# Mutating a minibinder against beta-aspartyl-peptidase

A tryptophan on a β-strand is the landmark of this site on beta-aspartyl-peptidase from the Bacteroidota/Chlorobiota group. The starting 94-residue minibinder lies across that strand, its neighbours and the target's greasy N-terminal helix. All structures and outcomes here are model predictions, untested by experiment.

Target sequence: MITRISLLFLISFSAIAQANSDESSIRNLLAKQNKLWNQGDIPGFMAYYNHSEDLKFIGKNGITQGWDATLARYLKSYPNQEAMGQLTFDIIEVDVTASKTAWVIGKWHLARPKLGDVGGHFTLLLKKVKGKWLIFRDHTS

Starting binder: SLELELALADFFIAYAERAIAKNEKKLERLDEIEKEHKGNPLDDFKDVVENALVEAKARLEFYKKAKAELEKMRAEVEREIREERRSGGGGSSQ

Co-folded model of the target and the binder:
Amino acid sequence: MITRISLLFLISFSAIAQANSDESSIRNLLAKQNKLWNQGDIPGFMAYYNHSEDLKFIGKNGITQGWDATLARYLKSYPNQEAMGQLTFDIIEVDVTASKTAWVIGKWHLARPKLGDVGGHFTLLLKKVKGKWLIFRDHTS
Amino acid sequence: SLELELALADFFIAYAERAIAKNEKKLERLDEIEKEHKGNPLDDFKDVVENALVEAKARLEFYKKAKAELEKMRAEVEREIREERRSGGGGSSQ
């Protein structure tokens, strides 16, 4: 016999299972992004960012507004394979805040034998849009 | 069984408490980011986290009420068992 309380617990387990599935999808997204960067494909890397004027990249030198401006900044900062280096992500936390919103904290590192290594921390704020997770805010420190 | 349901209630209470703590930490971190950068570039995400916090607190209250209801059911079952032992031995055979 299913009581009201048992139904509450079943619904709660289903929500946890969905959040775990979303976390896995986000980790896979970041792994694909990492691979595309290491293939020299900055436009491919950018495909996981929300393609609109609403995207914000927040760095120590201020805010880059919109997808087009963010792509342009990446292309200017990383004009060749030497500048791009080999990217590694260290994902510290993935937390699905709501069924369609998530939070990622991680570290990035570029191995660049000629130009010297660089790296830092990032916080990503993601939304699920039509079944696809996209980055809406990227804070790099 | 009631004991299983009580254990599940405790599990979900703890889960909701962890969600509340996580979302409180996110608000602190978003505030720190905004202090480093003029303007409020993360207000829409602060709204999402605030709503998630409200929702997690509401779920915590539902789980606590469910636990209290289950505790009342257990006490009633225990009372009924005690009453049956007092009257069930009351077959007047002794």
């Amino acid at each position: 016999m299913i009581t009201r309380i048992s139904l509450l617990f079943l619904i709660s387990f289903s929500a946890i299972a969905q959040a775990n599935s979303d976390e896995s999808s986000i980790r896979n997204l970041l792994a694909k992004q990492n691979k595309l960067w290491n293939q020299g494909d900055i436009p491919g890397f950018m495909a996981y960012y929300n393609h609109s004027e609403d995207l914000k990249f927040i760095g120590k030198n201020g805010i880059t507004q919109g997808w087009d401006a963010t792509l342009a900044r990446y292309l200017k900062s990383y004009p060749n394979q030497e500048a791009m280096g080999q990217l590694t992500f260290d994902i510290i936390e993935v937390d699905v805040t709501a069924s369609k919103t998530a939070w990622v904290i991680g570290k990035w590192h570029l191995a660049r034998p000629k130009l010297g290594d660089v790296g830092g921390h990032f916080t990503l704020l993601l939304k699920k849009v039509k079944g696809k997770w996209l980055i809406f805010r990227d804070h790099t420190s | 069984s009631l004991e299983l349901e009580l254990a599940l209630a405790d599990f979900f209470i703890a889960y909701a408490e962890r969600a509340i703590a996580k979302n409180e930490k996110k608000l602190e971190r978003l505030d720190e980011i905004e202090k480093e950068h003029k303007g409020n570039p993360l207000d829409d995400f602060k709204d999402v986290v605030e709503n998630a916090l409200v929702e997690a607190k509401a779920r915590l209250e539902f789980y606590k009420k469910a636990k209290a209801e289950l505790e009342k059911m257990r006490a009633e079952v225990e009372r009924e068992i005690r009453e049956e032992r007092r009257s069930g031995g009351g077959g007047s055979s002794q």

Each design puts one mutation into the current lead, initially the starting binder.

## Design 1: E69Q

Predicted binding strength for the E69Q variant is about level with the current lead. On the binder's second helix, Glu69 forms a salt bridge with target Arg4 and rests against Ile5. Neutral glutamine keeps only Ile5, while binder Lys22 gains a bridge to target Asp95, possibly offsetting the loss. Glu69 stays.

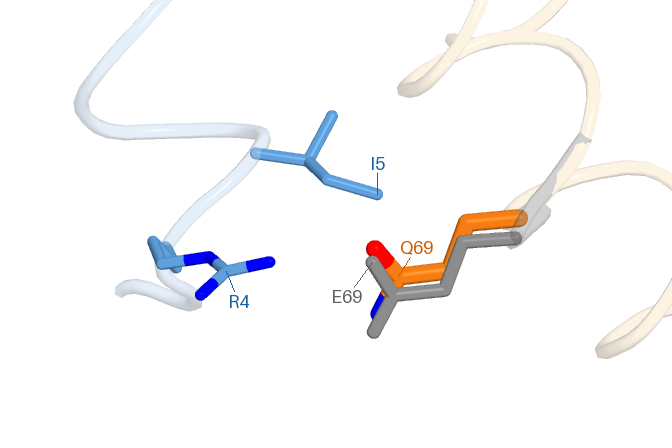
E69Q beside target Arg4 and Ile5, with the old side chain gray, the new one orange and target residues blue. In every panel, a dashed line is a polar contact in that particular model; the text goes by what most predictions agree on, which may be fewer bonds.

## Design 2: Y15F

Y15F leaves an equally good binder, by prediction. Tyrosine and phenylalanine at this first-helix position both lie against target Ile16, so the hydroxyl appears dispensable. The lead keeps Tyr15.

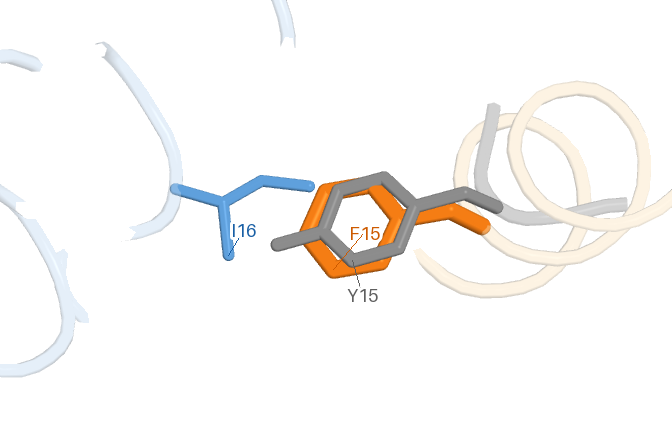
Y15F with target Ile16.

## Design 3: A52H

The modelled consequence of A52H for complex formation is a loss. Ala52, on the second helix, only grazes target Thr97, whereas histidine makes full contact. The bulky, polar ring may be costly to fit here, though the contacts alone do not explain the decline. Ala52 is retained.

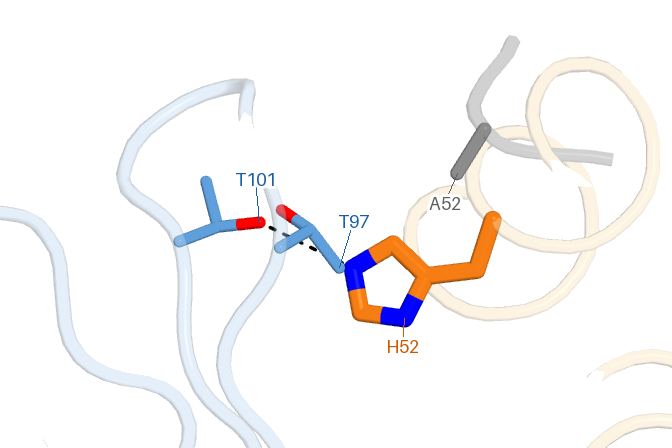
A52H near target Thr97 and Thr101.

## Design 4: F45Y

For F45Y, the predicted call is sharply reduced binding. Phe45, on the second helix, sits against target Leu125 and Arg137. Tyrosine adds Trp103, Thr123 and Leu124, with hydrogen bonds to the backbone of Thr123 and Arg137.

Binder Lys26 also gains a bridge to target Glu93, and Val48 reaches Leu125. However, binder Arg29 leaves target Trp103, and His37 and Leu42 both leave Ile58. Accommodating the hydroxyl probably shifts the binder at a cost the new bonds cannot repay. Phe45 stays.

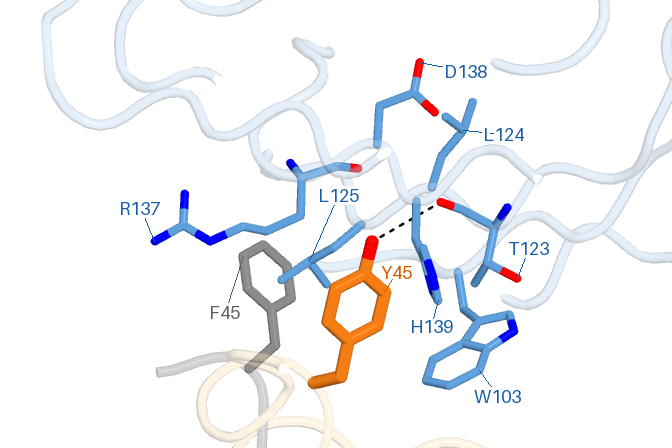
F45Y among target Trp103, Thr123, Leu124, Leu125, Arg137, Asp138 and His139.

## Design 5: E5D

Carrying E5D, the binder is predicted to be little different from the current lead. Glu5, early in the first helix, brushes target Thr3, Ile5, Ser6 and Phe9; the shorter aspartate brushes only Phe9. Such glancing contacts seem to matter little. New contacts from binder Pro41 to target Lys56 and Met73 to Met1 bring no net benefit, and Glu5 remains.

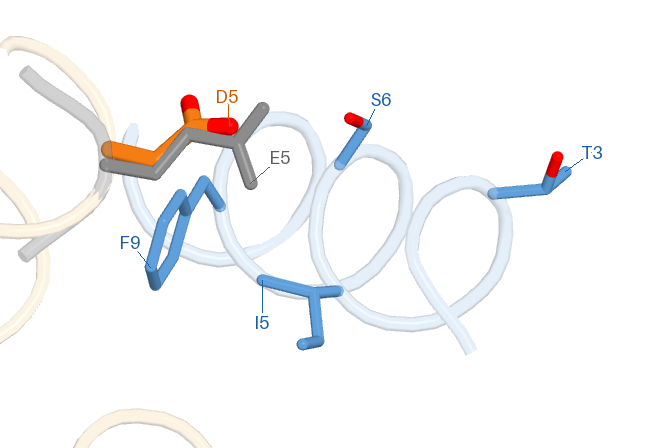
E5D near target Thr3, Ile5, Ser6 and Phe9.

## Design 6: Y15R

Variant Y15R behaves as a compromised binder in the model. Arginine still reaches target Ile16 from the first helix, but binder Tyr63 trades target Leu8 for Phe9, and Phe62 moves onto Leu8. Since tyrosine and phenylalanine both serve at position 15, a ring probably covers Ile16 better than a flexible, charged chain. The mutation is dropped.

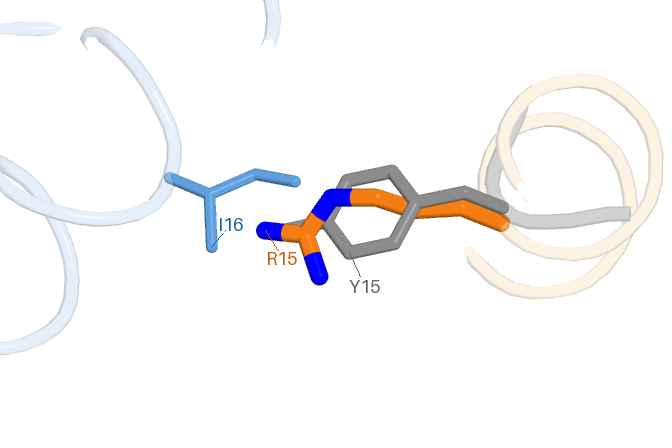
Y15R with target Ile16.

## Design 7: L8Y

Computed binding strength for the L8Y variant is about that of the current lead. Binder Leu8, on the first helix, meets target Phe9 and Phe13, as does tyrosine, and binder Ala9 gains contact with Phe9. Either an aliphatic chain or a ring apparently suits this aromatic pair. The binder keeps Leu8.

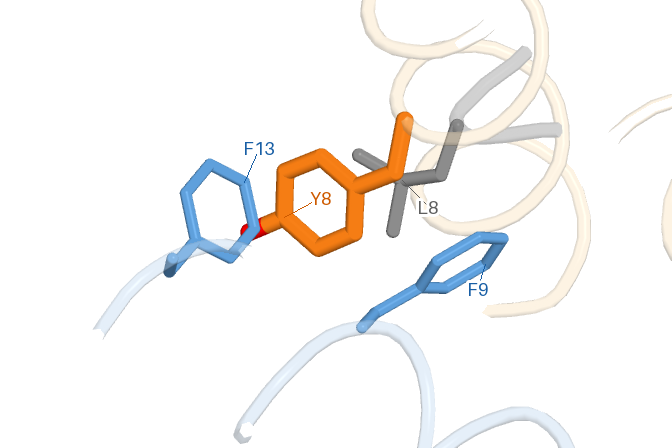
L8Y against target Phe9 and Phe13.

## Design 8: L42I

L42I leaves predicted binding essentially unchanged. Leu42, in the loop between the binder's helices, touches target Ile58 and Arg137. Isoleucine keeps Arg137 and exchanges Ile58 for Leu125, seemingly an even swap of hydrophobic partners. Leu42 stays.

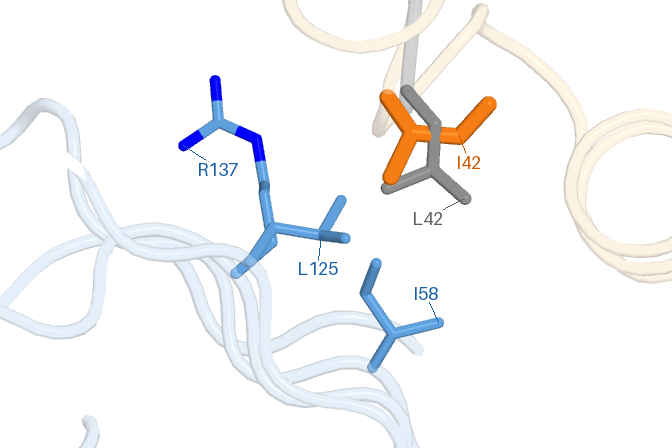
L42I with target Ile58, Leu125 and Arg137.

## Design 9: F12I

For complex formation, F12I means a predicted loss. From the first helix, Phe12 spans target Phe9, Ser12, Phe13 and Ile16, and isoleucine falls short of Ile16. Binder Phe62 and Tyr63 gain contacts with target Leu8, and Tyr63 with Phe9, but these apparently cannot replace the broad ring. Phe12 is retained.

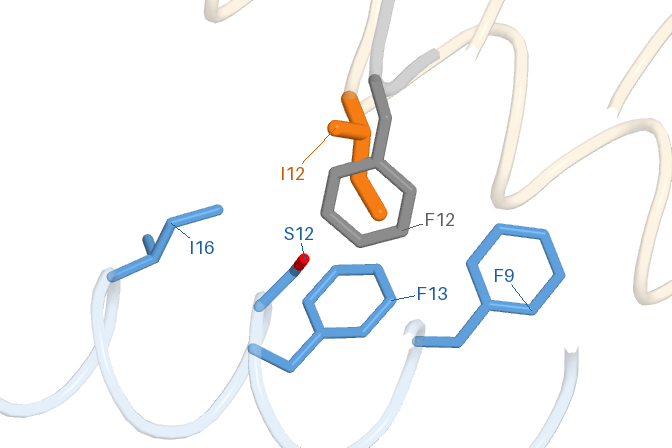
F12I facing target Phe9, Ser12, Phe13 and Ile16.

## Design 10: F62L

The predicted call on F62L is enhanced binding. Phe62, on the second helix, only skims target Leu8, while leucine settles against it. The smaller, more adaptable side chain probably fits this hydrophobic spot better than a rigid ring. The F62L design becomes the current lead.

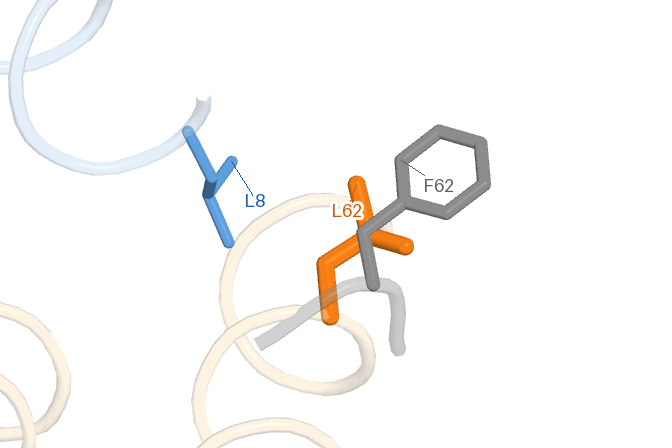
F62L beside target Leu8.

## Design 11: N23A

Carrying N23A, the binder is expected to hold about as well as the current lead. Asn23, on the first helix, makes only fleeting contact with target Thr97, and alanine has no consistent partner. Binder Lys26 gains a bridge to target Glu93. In this setting the amide seems to contribute little, but the lead keeps it.

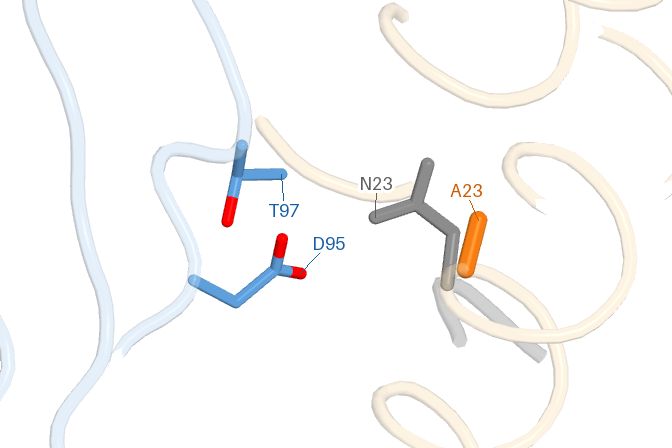
N23A near target Asp95 and Thr97.

## Design 12: H37R

Variant H37R behaves, in the model, much like the current lead. His37 leans on target Ile58 from the binder's loop, whereas arginine merely grazes Gly59. Other changes may cancel out: binder Leu42 gains target His139 and Lys26 bridges to Glu93, but Phe11 loses Ile16 and Pro41 loses its backbone hydrogen bond to Arg137. His37 stays.

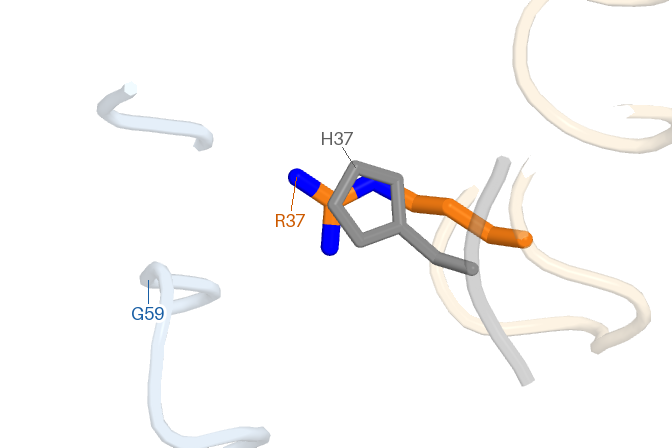
H37R near target Gly59, with the old binder laid onto the new pose.

## Design 13: P41Q

Predicted binding strength for the P41Q variant is on a par with the current lead. The loop's Pro41 touches target Ile58 and Ile63, and its backbone hydrogen-bonds to Lys56 and Arg137. Glutamine keeps only Ile63. Binder His37 and Leu42 also release Ile58, while Leu42 finds His139 and Asp44 rests against Arg137. The loop seems able to sit in more than one way. Pro41 remains.

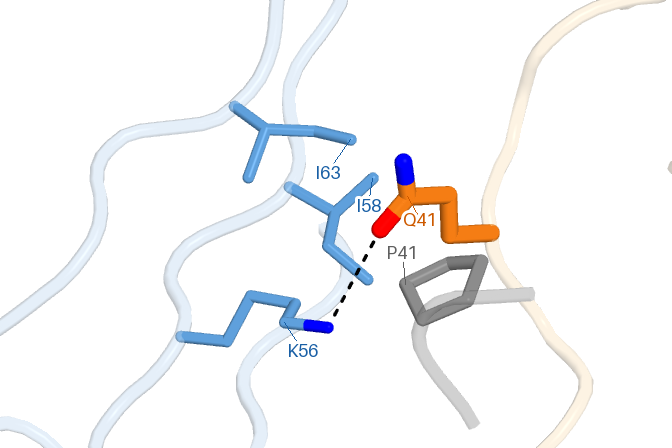
P41Q with target Lys56, Ile58 and Ile63.

## Design 14: K25R

K25R leaves a binder of about equal predicted strength. Neither side chain at this first-helix position makes lasting contact with the target, and the charge is conserved. Lys25 stays.

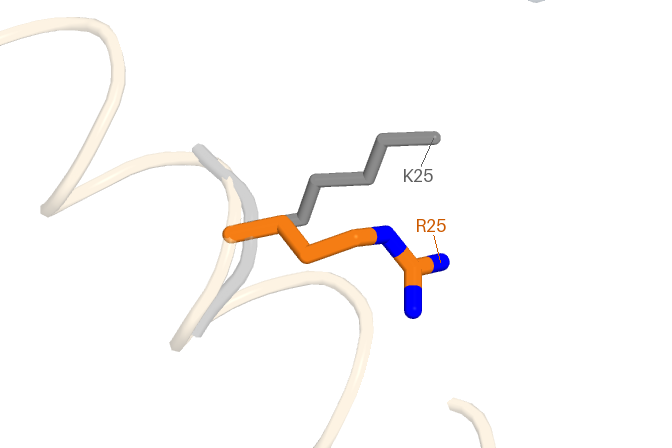
K25R, with no target residue close enough to be drawn.

## Design 15: K26E

The computed consequence of K26E for complex formation is a gain. Lys26, on the first helix, lies against target Trp103 and forms a salt bridge with Asp95. Glutamate gives up Asp95 and lies across Trp103 and Ile105. Binder Lys22 now meets target Glu93 and Trp103, and Asn23 hydrogen-bonds to Asp95.

Binder Leu30 loses target Trp103, Phe45 loses Thr101, and Pro41 loses its bond to Arg137. The benefit plausibly comes from the helix reseating so that neighbouring residues serve the target's two acids. K26E joins F62L in the current lead.

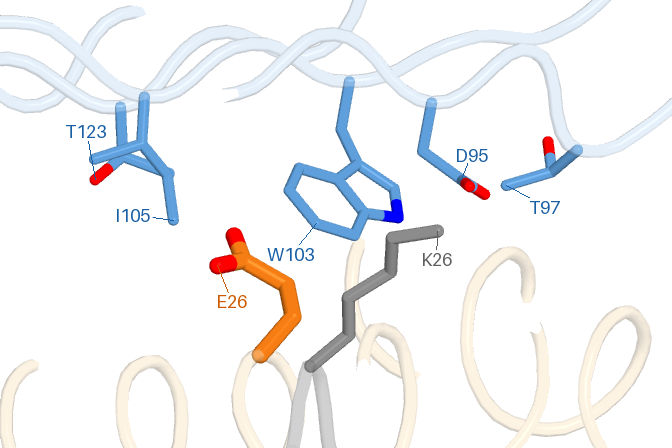
K26E among target Asp95, Thr97, Trp103, Ile105 and Thr123.

## Design 16: F12V

For F12V, the predicted call is reduced binding. Valine on the first helix keeps target Phe9 and Phe13 but loses Ser12 and Ile16. Binder Glu5, Ala9 and Phe11 gain contacts on that target helix, while Leu42 loses Ile58 and Val48 loses Thr97. As with isoleucine, a shorter, β-branched side chain seems unable to cover the patch. Phe12 stays.

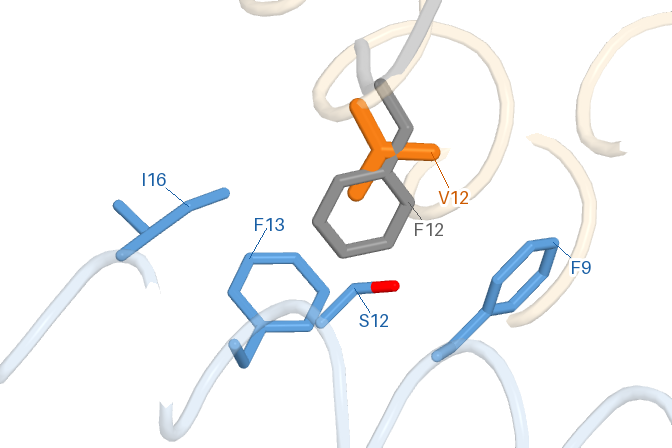
F12V facing target Phe9, Ser12, Phe13 and Ile16.

## The final design

The best design overall carries F62L and K26E. It is predicted to bind far better than the starting binder, and its interface is modelled with confidence.

Final binder: SLELELALADFFIAYAERAIAKNEKELERLDEIEKEHKGNPLDDFKDVVENALVEAKARLELYKKAKAELEKMRAEVEREIREERRSGGGGSSQ

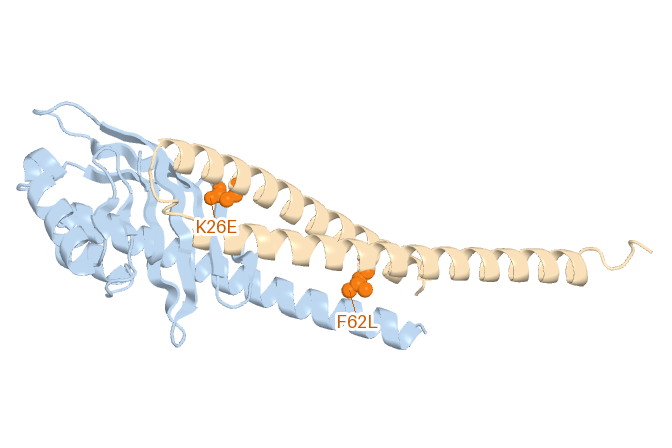
The final complex, with the target pale blue, the binder pale orange and the side chains changed by F62L and K26E as orange spheres.

## What this target wants

Along the target's N-terminal helix, the predictions favor well-fitted hydrophobic side chains. Binder position 12 wants phenylalanine over isoleucine or valine, and position 15 wants a ring over arginine. Leucine is preferred to phenylalanine at 62, although its contact with target Leu8 is not prominent in the final model. Binder Tyr63, Ala66 and Leu70 extend this face, with Tyr63 hydrogen-bonding to target Ser12.

On the strands, the predictions favor binder Phe45 against target Trp103, Thr123, Leu124 and Leu125, and a small Ala52 beside Thr97. Glutamate is preferred to lysine at 26, where it covers target Trp103 and Ile105 while binder Lys22 and Asn23 engage Glu93 and Asp95. Binder positions 5, 8, 25, 37, 41, 42 and 69 tolerate the substitutions tried, as does 23 with Lys26 present.

Above all, the predictions argue against tyrosine at 45, and also against histidine at 52. Both make extra contacts yet weaken modelled binding, so a mutation is best judged by how the whole interface settles around it.